# Side-chain changes at a nanobody–ParE interface

The target is the ParE toxin of the Bacteroidales parDE type II toxin–antitoxin system.

Target sequence: MVLYSLQALDDFDDIFEGLLHWDKIELSVQFTQDYISELKKQCESIPSKLIHINTTYPDHKRFDEKVHRYRRNQNTIWYIIYDIDDNKNIYINKIISNHLTIEEQE

Starting nanobody, numbered sequentially along the chain: QVQLVQSGGGLVQAGGSLRLSCAASVRIRTSTSIGWYRQAPGKQRELVADIKFDGSTNYADSGKGRFTISRDNAKNTVYLQMNRLKPEDTAVYYCHAYRTLVEVIEAWGQGTQVTVSS

In silico complex, binder last:
């Protein structure tokens, strides 16, 4: 079972708003909804993984112990930060892209 | 979980104005559809106005041209400005939040009485 923290739900809203209000006005609501749907599918795929990889970046590890990487395209990687309990429940705690770290400095 | 706290109702003479407020316990996001509903005694609850996730607004015919819905994301607050009030606007007004992004979350405010005297 996959459960989402309030922080993870807030991250989904941040991504939705960022895509919807991006400089390229031509991004449709449908494209944005499909983008979010794919990220959710990546989260929902985590229970079926054979191996759960530890988070290694210090900035990510402060949110939780495990990471699932999703390469959206050549330039964009999403890091889904989660934990797993003894009953194999997945707790999604943070969703971070490689762009957020770079873009926040500008 | 999400709590919506309403204020701004009361008694007003016909032709007057009221501004209803709805403060959320959590940050109101663009993915959240927010509306105002009203219910007069013996009638079904009906939509008055909403703001959809794309920012577009919709108004019921009964309030069109007189009512304006708005949001202040910095204050986590949604407003319904009601002008040129009529006795038939007398009702309990409810704010309503509905969010379907990732998980479905729905909340209702406690209700605010609006009474318009002739």
């Amino acid at each position: 079972m996959v459960l989402y923290s309030l922080q993870a739900l807030d991250d989904f809203d941040d991504i939705f708003e960022g895509l919807l209000h991006w400089d390229k006005i031509e991004l449709s609501v449908q494209f944005t909804q499909d983008y979010i749907s794919e990220l959710k599918k990546q989260c929902e795929s985590i229970p079926s993984k054979l191996i759960h990889i530890n988070t290694t970046y210090p900035d990510h590890k402060r949110f939780d112990e495990k990471v699932h990487r999703y390469r959206r395209n050549q330039n964009t990687i999403w890091y889904i930060i989660y934990d797993i309990d003894d009953n194999k429940n997945i707790y999604i705690n943070k969703i971070i892209s490689n762009h957020l770290t770079i873009e926040e400095q500008e | 979980q999400v709590q919506l706290v309403q204020s701004g109702g009361g008694l007003v003479q016909a032709g007057g104005s009221l501004r209803l407020s709805c403060a959320a316990s959590v940050r109101i996001r663009t993915s959240t559809s927010i509306g105002w509903y009203r219910q007069a005694p013996g009638k079904q609850r009906e939509l008055v106005a909403d703001i959809k996730f794309d920012g577009s607004t919709n108004y019921a015919d009964s309030g069109k041209g007189r009512f304006t819905i708005s949001r202040d994301n910095a204050k986590n607050t949604v407003y319904l400005q009601m002008n040129r009030l009529k006795p038939e606007d007398t009702a309990v007004y409810y704010c309503h939040a509905y969010r379907t992004l990732v998980e479905v979350i729905e909340a209702w405010g406690q209700g605010t009485q609006v009474t318009v005297s002739s």

All structures and binding effects described here come from computation rather than measurement.

## The polar contacts of CDR1 and CDR3

The first variant is Thr30→His/Arg99→Leu. In the binder's CDR1, Thr30 hydrogen-bonds to target Glu17; in CDR3, Arg99 forms a salt bridge with target Asp13 and a hydrogen bond to the Leu9 backbone. Predicted binding is weaker, and no reliable pose emerges. Both mutations disturb polar contacts, so either could be responsible.

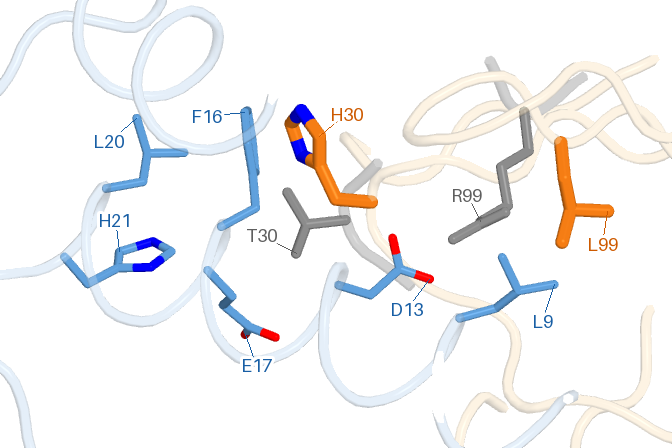
Thr30→His/Arg99→Leu near target Leu9, Asp13 and Glu17, with old side chains gray, new ones orange and target residues blue. The close-ups each come from a single predicted structure, whose polar contacts are dashed; the description keeps to bonds found in a majority of the models.

Arg29→Tyr/Ser31→Asp alters CDR1, where Arg29 forms salt bridges with target Asp10, Asp14 and Glu17, and Ser31 hydrogen-bonds to Asp13 beside Phe16. The variant ranks lower, with its placement uncertain. Removing a positive charge and adding a negative one probably suits this acidic helix poorly.

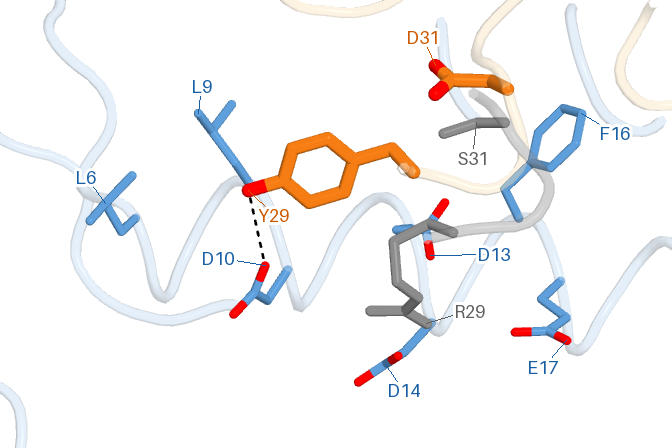
Arg29→Tyr/Ser31→Asp beside target Asp10, Asp13, Asp14 and Glu17.

Thr30→Ser/Arg99→Tyr returns to the binder residues that engage target Glu17, Asp13 and Leu9. It is predicted to bind worse and cannot be placed with confidence. Serine keeps the hydroxyl, so the lost methyl group or the bulky tyrosine may be the difficulty.

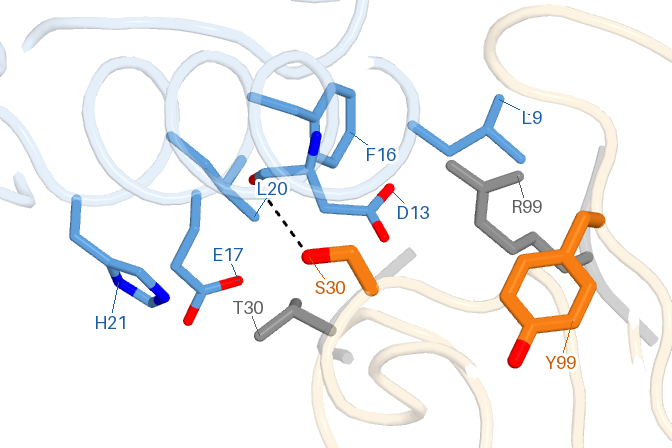
Thr30→Ser/Arg99→Tyr near target Leu9, Asp13 and Glu17.

## CDR3 and the neighbouring loops

Tyr98→Leu/Val104→Pro changes CDR3 residues that make no persistent contact with the target. The modelled interface improves, and this variant becomes the parent sequence. Neither new residue engages the target, but salt bridges appear from binder Arg27 to target Glu17 and from binder Arg99 to target Asp10. The effect is presumably indirect, perhaps through proline restricting the loop's shape.

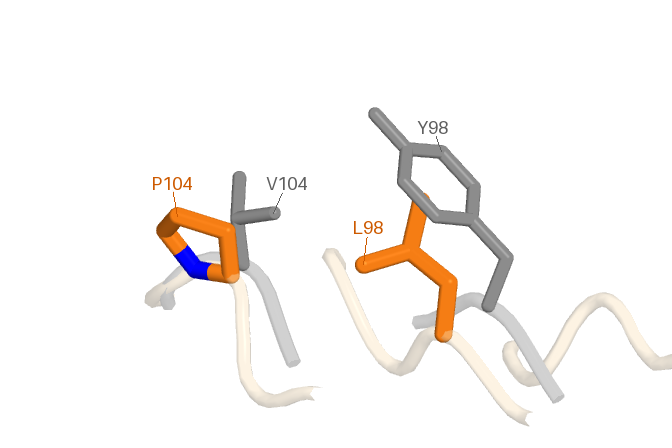
Tyr98→Leu/Val104→Pro, with no target residue near enough to be drawn.

In Arg29→Lys/Val102→Gly, the arginine being replaced pairs with the target's acidic cluster, while the valine rests against target Tyr4, Leu9, Phe12 and Lys40 and hydrogen-bonds to Lys40 through its backbone. Predicted binding is much weaker, with no dependable pose. Lysine keeps the charge but may bridge several carboxylates less well, and glycine gives up hydrophobic surface while loosening the loop.

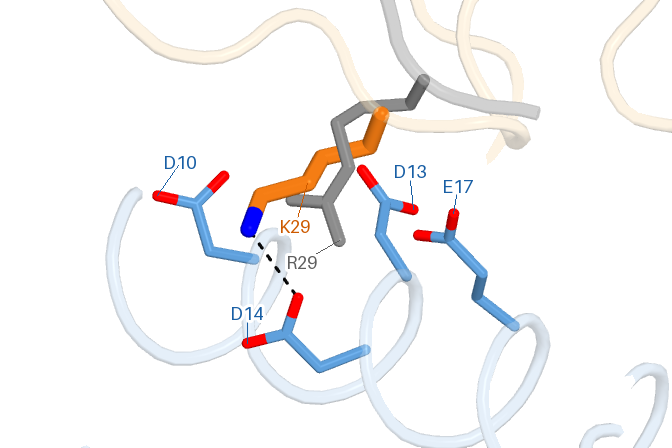
Arg29→Lys among target Asp10, Asp13, Asp14 and Glu17.

Phe53→Ile/Glu103→Val replaces a CDR2 residue lying against target Val29 and a CDR3 residue lying against target Tyr4. The variant is predicted to bind better, and both mutations are carried forward. Ile53 only grazes target Phe16 and Gln33, whereas Val103 meets both Tyr4 and Leu9; binder Arg99 loses its bridge to Asp10. Valine plausibly suits this nonpolar patch better than a carboxylate, though its contribution is not isolated.

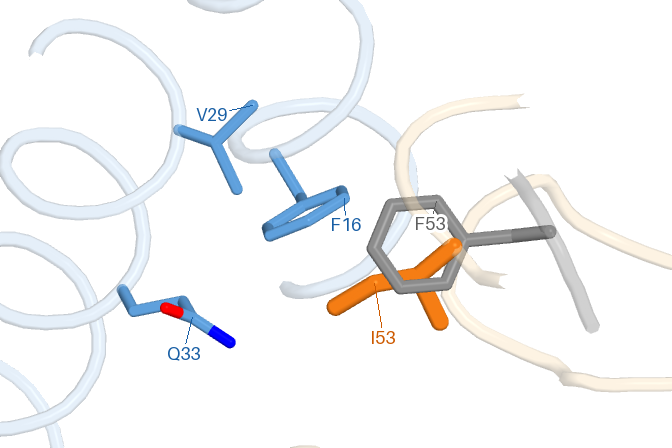
Phe53→Ile near target Phe16, Val29 and Gln33.

## The acidic helix and its hydrophobic flank

Arg29→His/Thr30→Glu changes the arginine bridging target Asp10, Asp14 and Glu17 and the threonine touching Phe16 and Glu17. The modelled interface deteriorates. His29 hydrogen-bonds to target Asp14 and touches Asp13 and Glu17, but forms no salt bridge. Glu30 keeps the backbone bond to target Glu17 and gains a hydrogen bond to His21, yet puts its negative charge close to Glu17. Binder Arg99 regains target Asp10 while releasing the Leu9 backbone. Poorer charge complementarity probably outweighs the new bonds.

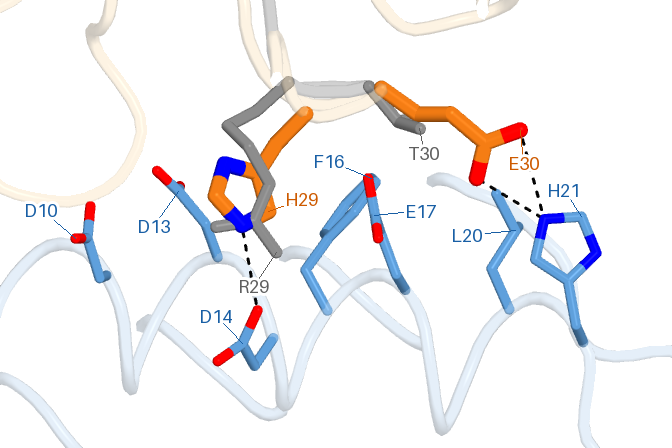
Arg29→His/Thr30→Glu near target Asp10, Asp14, Glu17 and His21.

Leu101→Thr/Ile105→Leu acts on CDR3, where Leu101 nestles among target Phe12, Asp13, Phe16 and Ile36, and Ile105 just brushes Leu9. The variant ranks far lower and has no trustworthy pose. The smaller, more polar threonine is the likelier cause, since it would fill this largely hydrophobic site poorly.

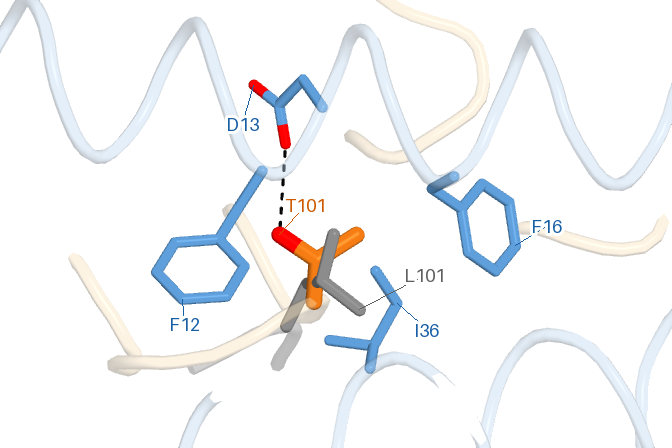
Leu101→Thr among target Phe12, Asp13, Phe16 and Ile36.

Ser31→Asp/Asp54→Thr pairs a mutation at the serine bonded to target Asp13 with one at a CDR2 residue touching target Val29. Predicted binding is far weaker, and the pose is unresolved. As in the earlier Asp31 variant, repulsion from target Asp13 is a plausible cause.

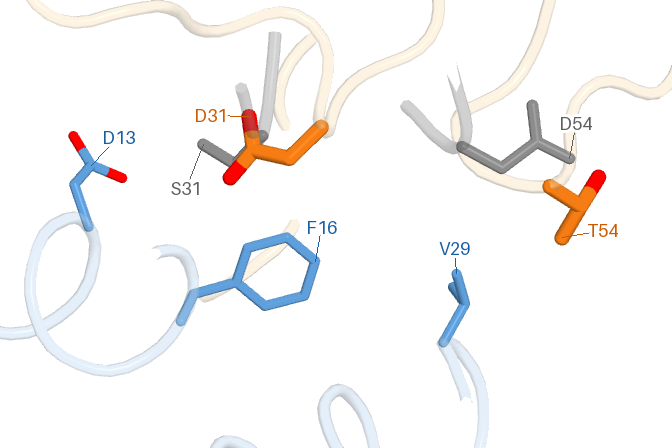
Ser31→Asp/Asp54→Thr near target Asp13, Phe16 and Val29.

With Ser31→Asp/Arg99→Leu, both the binder's hydrogen bond and its salt bridge to target Asp13 are at stake. This variant ranks much lower, again without a credible pose. Asp31 has now fared poorly with each of several partner mutations, which strengthens the suspicion of charge repulsion.

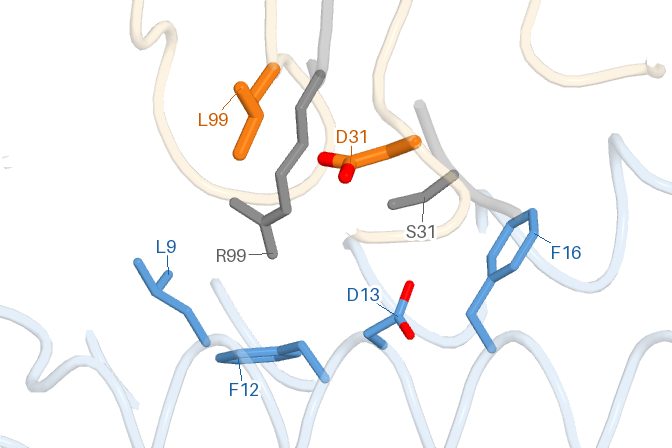
Ser31→Asp/Arg99→Leu beside target Leu9, Asp13 and Phe16.

Ser31→Arg/Arg99→Leu changes the same partners of target Asp13, this time placing a positive charge at binder position 31. It is predicted to bind far worse, and its position on the target is unclear. Arginine may be too large for the space beside target Asp13 and Phe16, although the shared Leu99 could also explain the result.

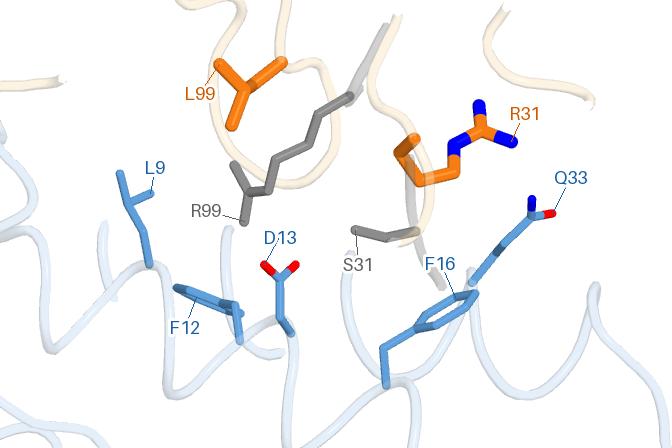
Ser31→Arg/Arg99→Leu near target Leu9, Asp13, Phe16 and Gln33.

## The nonpolar face and its edges

Ile53→Val/Val102→Ala shortens a binder side chain that skims target Phe16 and Gln33, and another that contacts Tyr4, Leu9, Phe12 and Lys40. Predicted binding is weaker. Val53 settles against target Phe16 and Val29, but Ala102 retains only Phe12 and the backbone bond to Lys40, and binder Arg27 loses its bridge to Glu17. As with glycine, reduced hydrophobic coverage at position 102 is a likely cost.

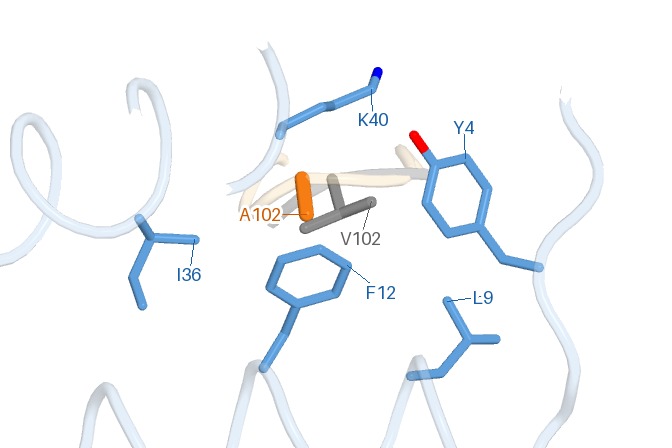
Val102→Ala near target Tyr4, Leu9, Phe12 and Lys40.

Arg27→Ile/Leu101→Arg exchanges the arginine paired with target Glu17 and the leucine seated among Phe12, Asp13, Phe16 and Ile36. The modelled interface deteriorates sharply, leaving no reliable pose. Besides removing a salt bridge, the variant probably forces a charge into mostly nonpolar surroundings.

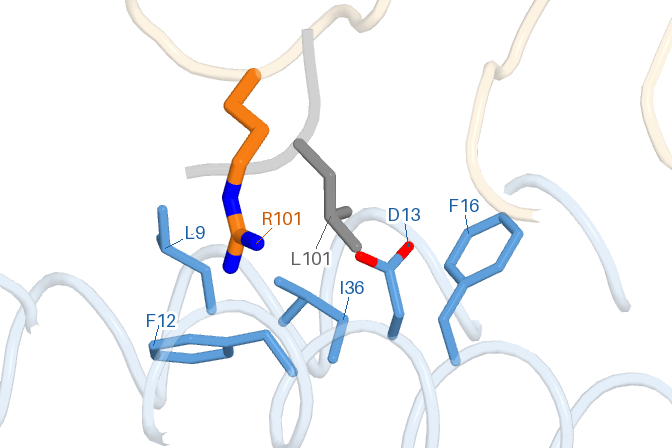
Leu101→Arg, with the variant overlaid on the parent's pose, near target Phe12, Asp13, Phe16 and Ile36.

Thr32→Tyr/Arg99→Thr alters a CDR1 residue with no lasting target contact, along with the arginine that engages target Leu9 and Asp13. The variant ranks higher and becomes the parent sequence. Neither Tyr32 nor Thr99 contacts the target consistently, so the contacts do not explain the gain. They do indicate that the Arg99 salt bridge is dispensable in this setting, making its loss an insufficient explanation for the earlier declines.

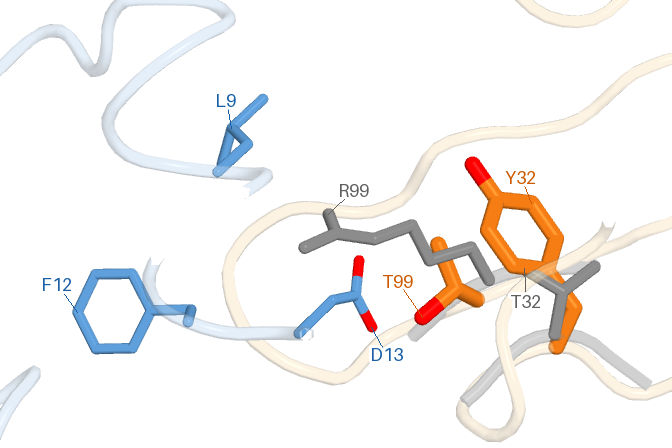
Thr32→Tyr/Arg99→Thr near target Leu9, Phe12 and Asp13.

In Leu101→Glu/Val103→Phe, the original leucine occupies the site formed by target Phe12, Asp13, Phe16 and Ile36, and the valine covers Tyr4 and Leu9. Predicted binding is much weaker, and no pose is convincing. Glutamate would bury a charge next to target Asp13, while phenylalanine may crowd the neighbouring patch.

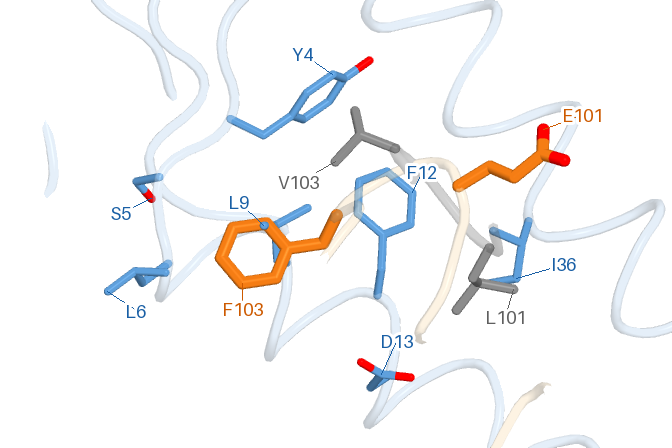
Leu101→Glu/Val103→Phe, with the variant overlaid on the parent's pose, near target Tyr4, Leu9, Phe12 and Asp13.

## The surroundings of target Asp13 and Glu17

Ser31→Phe/Thr99→Leu replaces the serine that meets target Asp13 and Phe16, and a threonine that stays largely clear of the target. The variant is predicted to bind far worse, with its docking uncertain. Phenylalanine cannot supply the hydroxyl's hydrogen bond and may not fit. Leu99 is also suspect, since every variant containing it ranks below its parent.

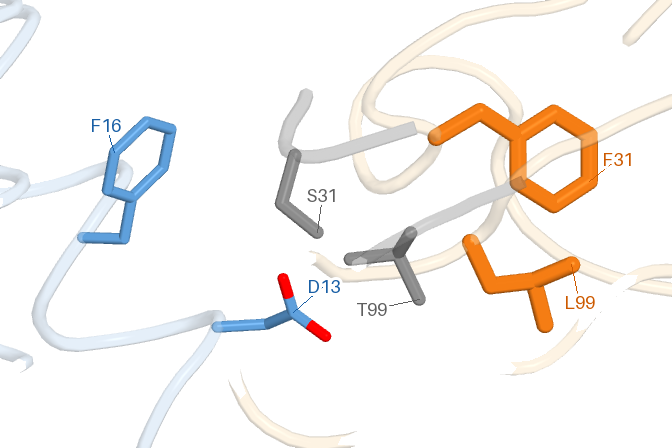
Ser31→Phe/Thr99→Leu, with the variant overlaid on the parent's pose, beside target Asp13 and Phe16.

Arg29→Leu/Thr30→Ile changes the arginine bridging target Asp10, Asp14 and Glu17 and the threonine hydrogen-bonded to Glu17. It ranks far lower and yields no dependable pose. Hydrocarbon side chains here would probably shield the target's carboxylates from water without offering polar partners in return.

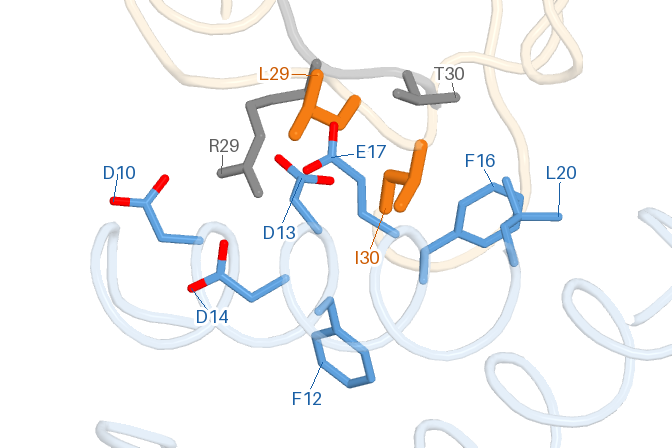
Arg29→Leu/Thr30→Ile near target Asp10, Asp13, Asp14 and Glu17.

## What ParE wants from a binder

The best design carries Thr32→Tyr/Phe53→Ile/Tyr98→Leu/Arg99→Thr/Glu103→Val/Val104→Pro. It ranks far higher than the starting nanobody, and its interface is predicted with confidence.

Final sequence: QVQLVQSGGGLVQAGGSLRLSCAASVRIRTSYSIGWYRQAPGKQRELVADIKIDGSTNYADSGKGRFTISRDNAKNTVYLQMNRLKPEDTAVYYCHALTTLVVPIEAWGQGTQVTVSS

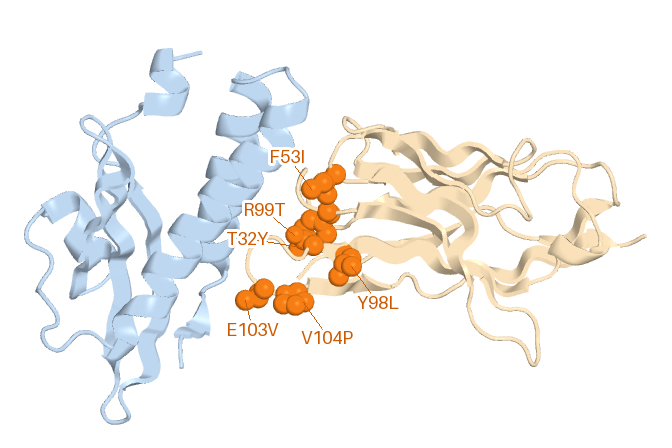
The final complex, with the target pale blue, the binder pale orange and side chains that differ from the start shown as orange spheres.

Because mutations always come in pairs, preferences at single positions remain inferences. Against the target's acidic helix, the predictions favor a positively charged, hydrogen-bonding CDR1: Arg29 for target Asp10, Asp14 and Glu17, Arg27 and Thr30 for Glu17, and a small Ser31 for Asp13.

Against the adjoining nonpolar face, they favor medium-sized aliphatic side chains in CDR3. Binder Leu101 fills the site lined by target Phe12, Phe16 and Ile36, Val102 covers Tyr4, Leu9 and Phe12 while its backbone bonds to Lys40, and Val103 adds contact with Tyr4 and Leu9. In CDR2, Ile53 and Asp54 complete the interface around target Val29, with Ile53 also reaching Gln33. Binder Tyr32, Leu98, Thr99 and Pro104 accompany predicted gains without steady target contact, and may help by shaping the loops.

The predictions argue against replacing binder Arg29, placing acidic residues at 30 or 31, enlarging Ser31, putting polar or charged groups at 101, shrinking Val102, or using leucine or tyrosine at 99.